Mutating a minibinder against a Chitinophagaceae DUF4304 protein

A helical phenylalanine stood out in the binding site of this DUF4304 domain-containing protein from Chitinophagaceae, lying against both the first and third helices of a 64-residue minibinder. All structures and binding effects described here were predicted by computation, not measured.

Target: MGLSIHYSGYILKKEMLDSLIEEVSDVAKTLGWTTHSFNDKNIKGVSFAPEKSEPVFLTFNPEGRMLSPFNIMCKDIYDNVQLDKDLLFTASTKTQFAGMEAHIAIIDFLKHLSKKYLKEFTLSDEGYYWETGDKKILMKQFSRYEVAMDIFSEAITDLSAVPGETVASLSERLERLLREKFGGGENGKSSY

Starting binder: MDEFFKEFLKRYYEAAEEVLKLAEIFTDPEEVDEFLDKPAELLRKYGSRRQELYFLYPLRKARQ

This is the structural model for those sequences.
């Protein structure tokens, strides 16, 4: 849980994929961002990551539809959780720890790339910068999303199992502890 | 690919390890399985479906 972007789309034409990879790699090299190339039978493309950002996945299945390599590698887990098809084909990137400047750079780059290489591209920006271009709104959203995974990890670490305790008892204690640490609120949550 | 996901999911691998430590009080495999569903369910409830799935991946790998 941290401020993220969620995106989906298609490569405009399959033959443009090599050009997309080359441009992303060139821009990332200039900016000092890391990249990873994907080239196997089920997924092809590139990811890029500013420092402290999760990778942005510009990766596509053989039909030209965008999806993250994680969704392919973990399909059986997704099937067991009864994942919505839209979530299966939605890639996500957490920018919380990379900061506002990296988030802006990612959005500006994705606006350019989507116009040049993609079709049916949609992006849901939890910082609302994709939608508004407003840095003040983005700054406010960064302050809202700050610590959710830290809260979950803290609760697990703070909990001590009691010998002989039942599954129900331990589960109830964990849920109570989480409810207290989250304050019962759902602000800053994402359906992704 | 596994090393890429290990770095990507580092926080979730750490949480899965801690949850497995809590489960050590249960010696019956059925009780272990029953308990391990709950942290994932709670992460979905207070977090997101994406975070639930990111947690389930390392949890499953650690049990193999």
């Amino acid at each position: 849980m941290g401020l993220s972007i969620h995106y989906s789309g298609y490569i405009l034409k399959k033959e443009m994929l090599d050009s997309l990879i080359e441009e992303v790699s060139d821009v990332a090299k200039t900016l000092g961002w890391t990249t990873h190339s994907f080239n196997d039978k089920n997924i092809k493309g590139v990811s890029f990551a500013p420092e402290k950002s999760e990778p942005v996945f510009l990766t596509f299945n053989p039909e030209g539809r965008m999806l993250s390599p994680f969704n392919i590698m973990c399909k059986d887990i997704y099937d067991n959780v009864q994942l919505d098809k839209d979530l299966l084909f939605t890639a996500s990137t957490k920018t919380q720890f990379a900061g506002m400047e990296a988030h802006i750079a990612i959005i500006d780059f994705l606006k350019h790339l989507s116009k040049k290489y993609l079709k049916e591209f949609t992006l849901s920006d939890e910082g609302y910068y994709w939608e508004t271009g407003d840095k003040k709104i983005l700054m406010k959203q960064f302050s809202r999303y700050e610590v959710a995974m830290d809260i979950f990890s803290e609760a697990i670490t703070d909990l001590s199992a009691v010998p002989g305790e039942t599954v129900a008892s331990l589960s109830e204690r964990l849920e109570r502890l989480l409810r207290e640490k989250f304050g019962g609120g759902e602000n800053g949550k994402s359906s992704y | 690919m596994d090393e890429f996901f290990k770095e990507f999911l580092k926080r979730y691998y750490e949480a899965a390890e801690e949850v497995l430590k809590l489960a050590e009080i249960f010696t019956d495999p059925e009780e272990v399985d029953e308990f391990l569903d709950k942290p994932a369910e709670l992460l979905r409830k207070y977090g997101s479906r994406r975070q639930e799935l990111y947690f389930l991946y390392p949890l499953r790998k650690a049990r193999q």

Mutations refer to the binder. Each mutant was made from, and compared with, the working design, the best sequence up to that point.

The mutant combining F26M, G47M, R50E and L56M came out far behind in the prediction, with no reliable pose. Binder Phe26 had rested on target Thr166, Val167 and Leu170, Arg50 had hydrogen-bonded to target Ser4 and Ser92, and Leu56 had touched target Ile77. Ring loss, charge reversal or added bulk at Gly47 could each have contributed.

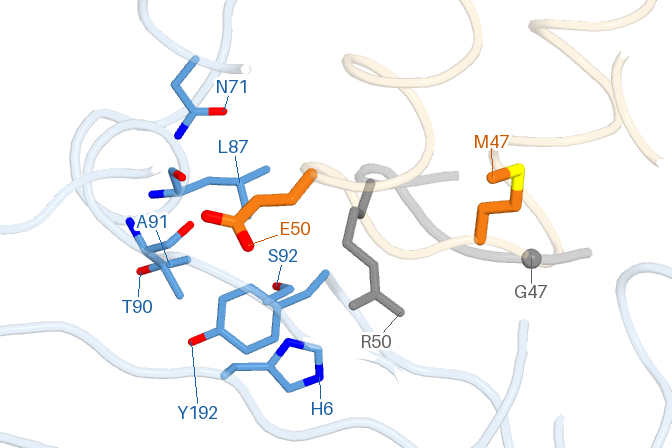
R50E and G47M overlaid on the earlier pose near target Asn71, Leu87 and Ser92, with old side chains gray, new ones orange and target residues blue. Throughout, dashed lines are the polar contacts of just the one model drawn; the text follows the consensus of the predictions, so the two can differ.

With F26Y and R50N, predicted binding was greatly reduced. No dependable complex emerged. Tyrosine brought a hydroxyl to a largely nonpolar patch, while the shorter, neutral asparagine may not have reached the target serines.

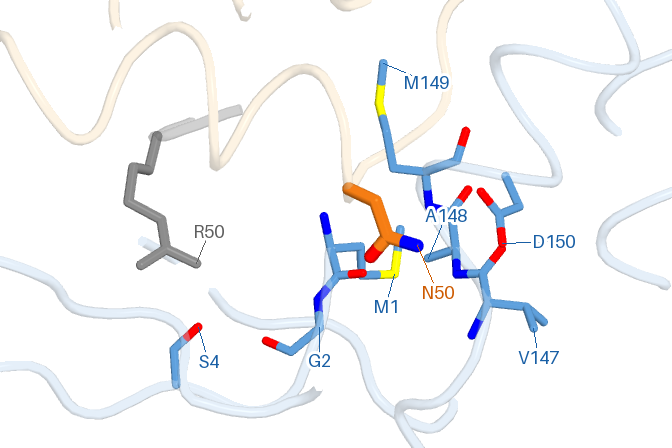
R50N overlaid on the earlier pose near target Met1, Ser4 and Asp150.

The A15M and F26Y mutant was much less likely to bind, by the model, and its placement was uncertain. Binder Ala15 had lain against target Phe152, where methionine might be crowded. The recurrence of F26Y cast suspicion on its hydroxyl without isolating it.

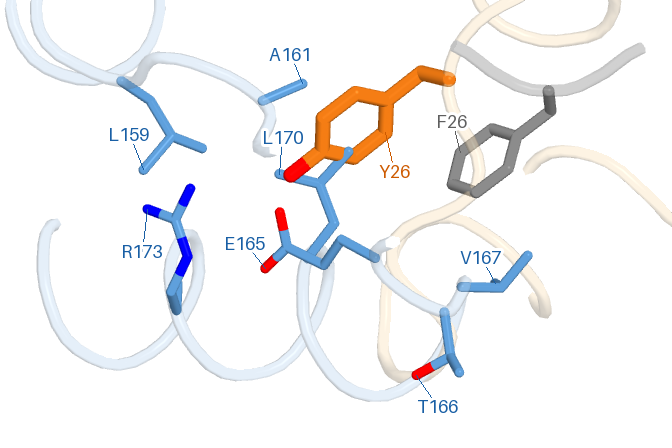
F26Y overlaid on the earlier pose near target Thr166, Val167 and Leu170.

Y46F with Y54I was expected to give a weaker binder, again without a settled pose. Binder Tyr46 had met target Leu178, Arg179 and Phe182, and Tyr54 had met target Phe70, the site's prominent phenylalanine. Y46F removed only a hydroxyl, so losing a whole ring through Y54I seemed the likelier cause.

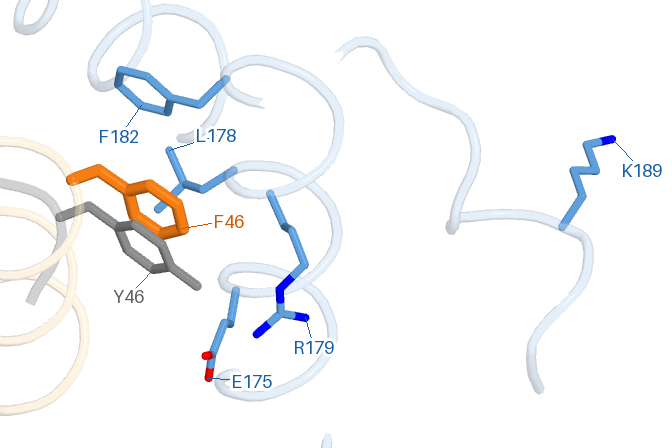
Y46F beside target Leu178, Arg179 and Phe182.

L9F together with E31F was predicted to be severely damaging. Binder Leu9 had contacted target Phe70, and Glu31 target Val167. Both positions gained bulk and one lost a charge, but no trustworthy structure showed which mattered. The starting sequence remained the working design.

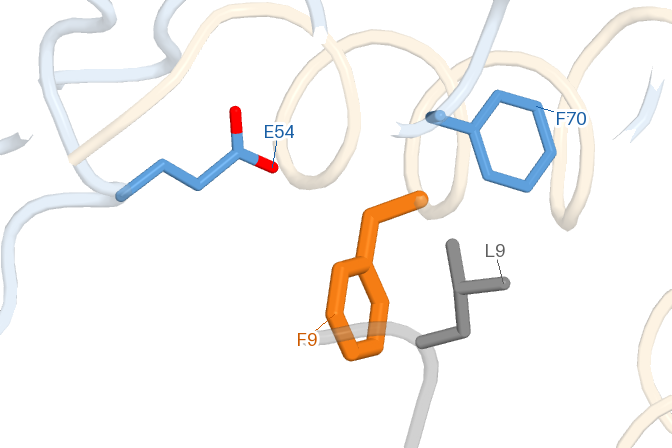
L9F overlaid on the earlier pose near target Glu54 and Phe70.

Predicted binding was improved by F4Y and L56K. Binder Phe4 had sat among target Phe38, Pro55 and Phe57; tyrosine kept both aromatic neighbors and reached His36 in place of Pro55. Lys56 gave up the leucine's contact with target Ile77, and binder Arg49 gained a salt bridge to target Asp84. A polar-tipped ring plausibly suited the target's strands, though neither mutation was tested alone. Both entered the working design.

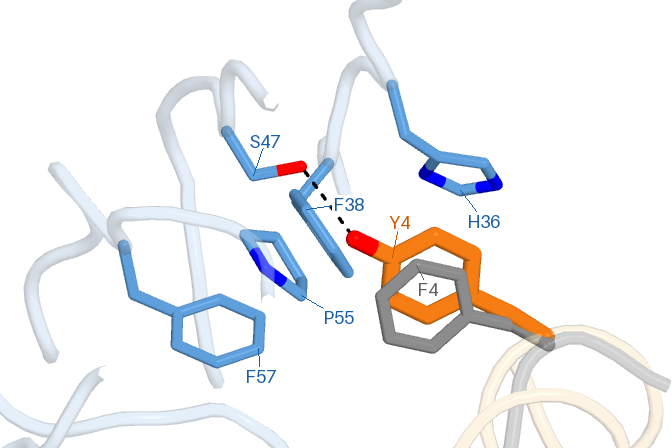
F4Y beside target His36, Phe38, Ser47 and Phe57.

The P39A and L53I mutant came out ahead in the prediction and became the working design. Binder Pro39 had pressed against target Phe152 and Leu174, which alanine only grazed. Ile53 kept the leucine's contacts with target Cys74 and Tyr78 and added Ile77 and Leu83. Better packing there, or a more regular second helix without proline, may have outweighed the loss of the salt bridge from binder Lys38 to target Glu175.

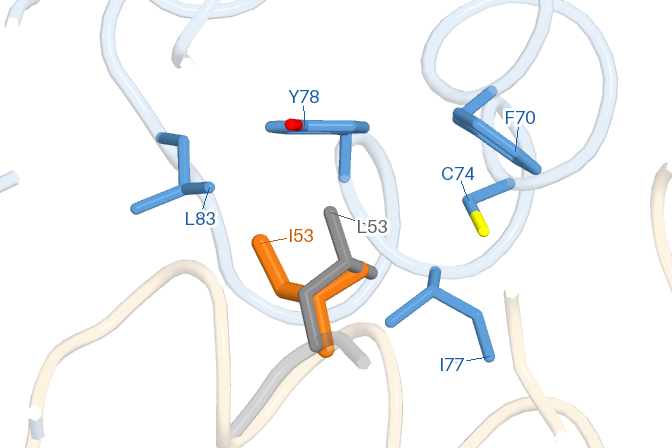
L53I beside target Cys74, Ile77, Tyr78 and Leu83.

L9F, R11P, Y46F and Q51D were jointly predicted to be advantageous, and all were carried forward. Binder residue 9, which had come to rest on target Met73, now met Phe70 and Cys74. Phe46 kept target Leu178, Arg179 and Phe182, exchanging Glu186 for Glu175. Asp51 hydrogen-bonded to the backbone of target Met1, which glutamine had merely touched, and contacted Met149. Binder Tyr4 and Tyr54 gained hydrogen bonds to target Ser47 and Asn71, respectively, although R11P cost a salt bridge to target Asp150.

No single mutation could be credited. However, L9F and Y46F were evidently acceptable here, suggesting that their earlier setbacks came from the accompanying mutations or the different background.

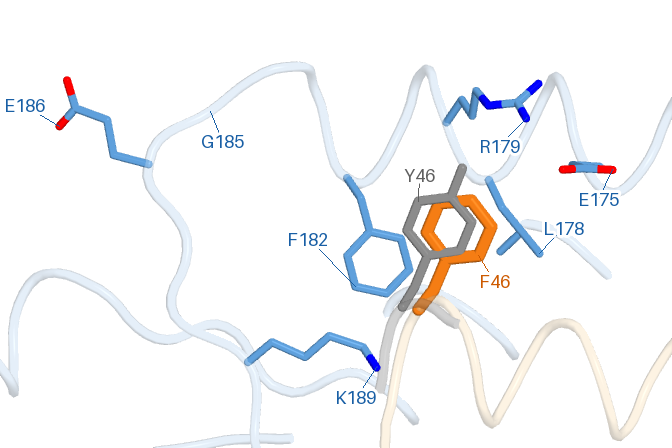
Y46F beside target Glu175, Leu178, Arg179 and Phe182.

The I53L and Y54I mutant was expected to be a much weaker binder. Leu53 left target Cys74, Ile77 and Tyr78 for Leu83 and Leu87. Ile54 held no lasting contact, whereas tyrosine had covered target Phe70 and Cys74 and hydrogen-bonded to Asn71. Binder Ser48 and Arg49 also lost their bonds to the backbone of target Tyr192. Both mutants containing Y54I had fallen behind, consistent with a need for the longer aromatic side chain.

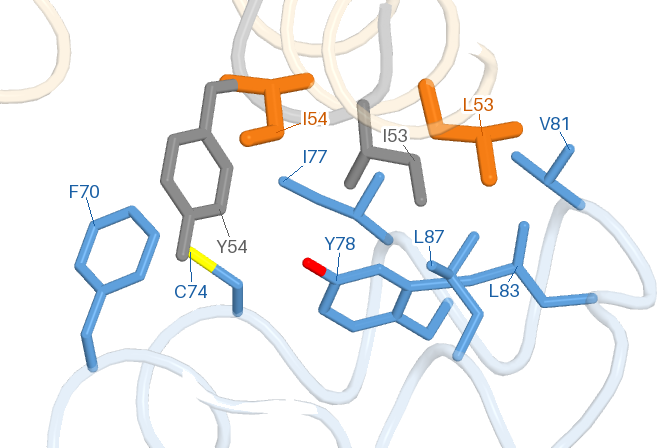
I53L and Y54I near target Phe70, Cys74, Tyr78 and Leu87.

E34F and F55M sharply reduced predicted binding and left the pose unresolved. Binder Glu34 had touched target Val167, and Phe55 had met target Phe152. Losing that aromatic pairing was one possible cause; like the earlier E31F, E34F also replaced an acid with a ring beside Val167.

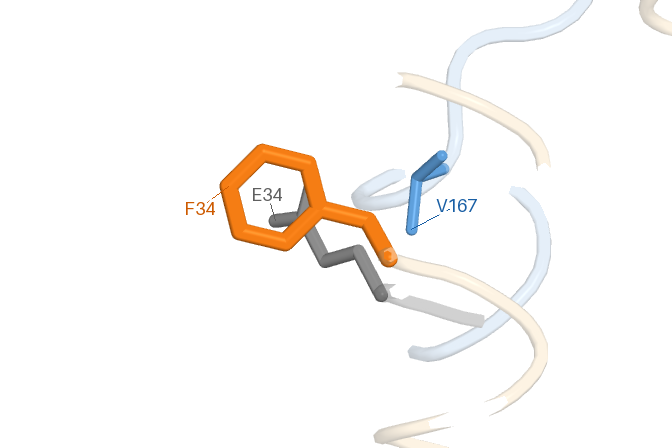
E34F overlaid on the earlier pose near target Val167.

By the model, R50H with D51P made binding far less likely. In the working design, Arg50 formed a salt bridge with target Glu54 and hydrogen bonds to the backbones of Ser92 and Tyr192, while Asp51 engaged target Met1. Neither replacement kept a steady contact. The pose shifted, taking binder Tyr4 and Phe8 off target Phe70, which suggested that the polar pair helped position the whole binder.

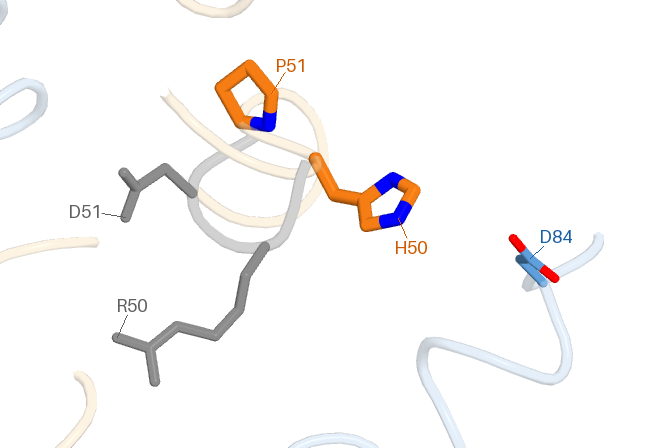
R50H and D51P near target Asp84, with the old binder overlaid on the new pose.

The mutant carrying M1F, K38M, A39E and L43Q fell far behind in the prediction and could not be placed with confidence. Binder Met1 had touched target Phe38, and Lys38 target Ser171. Ala39 lay near target Phe152 and Leu174, and Leu43 against Met149 and Phe152. Introducing an acid and an amide at this hydrophobic face was probably costly, though the other mutations may have contributed.

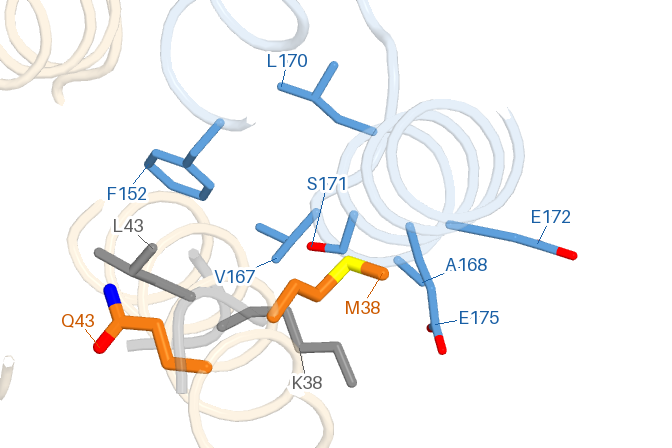
K38M and L43Q overlaid on the earlier pose near target Phe152, Ser171 and Glu175.

R44N with I53L was predicted to be damaging. Binder residue 44, previously only brushing target Leu83 and Lys189, gained a backbone hydrogen bond to Lys189. Leu53 retained target Tyr78 but traded Cys74 and Ile77 for Leu87, and binder Lys56 lost a contact it had acquired with Ile77. All three comparisons at position 53 thus favored isoleucine, perhaps because its branching near the backbone fitted this target helix better.

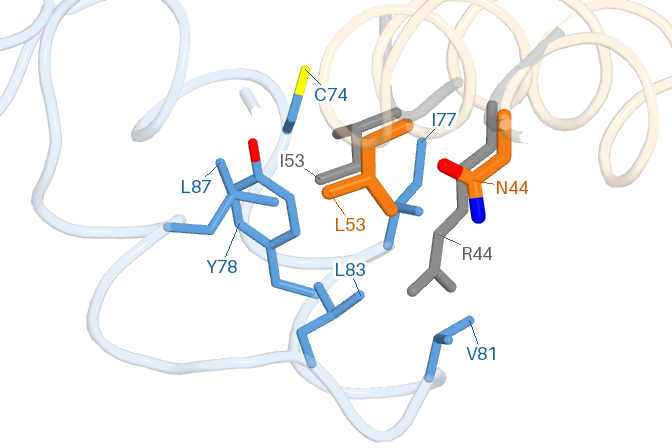
I53L and R44N near target Cys74, Ile77, Tyr78 and Leu87.

Predicted binding dropped steeply with F5N, V19Q, F35M and R50K, and no convincing pose remained. Amides replaced binder Phe5, which had covered target Phe70 and Met73, and Val19, which had met target Phe152 and Ile156. Phe35 lost the ring that lay on target Leu170. Lysine preserved the charge at position 50 but lacked arginine's broad hydrogen-bonding group. The effects could not be separated.

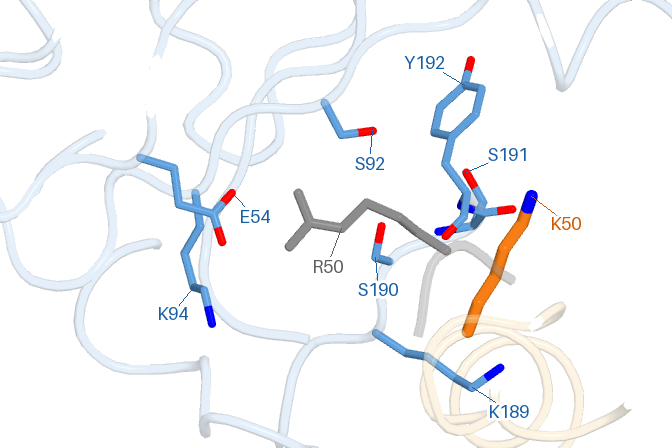
R50K overlaid on the earlier pose near target Glu54, Ser92 and Tyr192.

The D51H and K56L mutant was expected to bind far more weakly. His51 still touched target Met1 but lost the hydrogen bond and the Met149 contact. Leu56 only skimmed target Tyr78, whereas lysine had rested on Ile77. Binder Tyr4 and Phe8 again left target Phe70, as in the mutant containing D51P, hinting that Asp51 helped hold the binder in register.

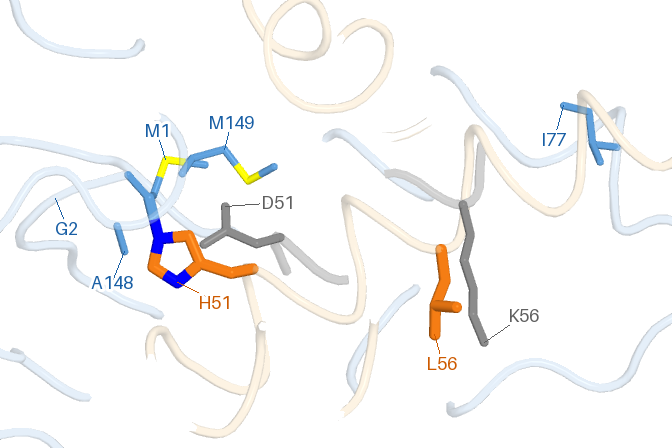
D51H and K56L near target Met1, Ile77 and Met149.

The best design overall carried F4Y, L9F, R11P, P39A, Y46F, Q51D, L53I and L56K. It came out far ahead of the start in the prediction, with a confidently modelled interface.

Final binder: MDEYFKEFFKPYYEAAEEVLKLAEIFTDPEEVDEFLDKAAELLRKFGSRRDEIYFKYPLRKARQ

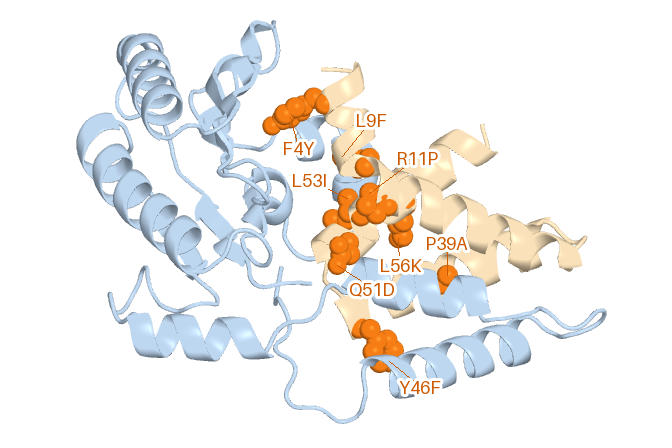
The final complex, with the target pale blue, the binder pale orange and side chains that differ from the start as orange spheres.

The predictions favored an aromatic cluster around target Phe70, supplied by binder Tyr4, Phe5, Phe8, Phe9 and Tyr54, with the tyrosine hydroxyls reaching target Ser47 and Asn71. They preferred isoleucine at binder position 53, against target Cys74, Ile77 and Tyr78. Along the target's helical surface from Met149 to Phe182, the preferred design kept nonpolar side chains: small at binder positions 15 and 39, aliphatic at 19 and 43, and phenylalanine at 26, 35, 46 and 55. Binder Arg50 and Asp51 appeared to provide polar anchors at target Glu54 and Met1.

The predictions disfavored mutants that replaced those anchors, removed the Tyr54 ring, altered Phe26, put polar groups against target Phe152, or substituted rings for the acids beside target Val167. Because mutations were always made in combination, these preferences remained inferences, best supported where they recurred.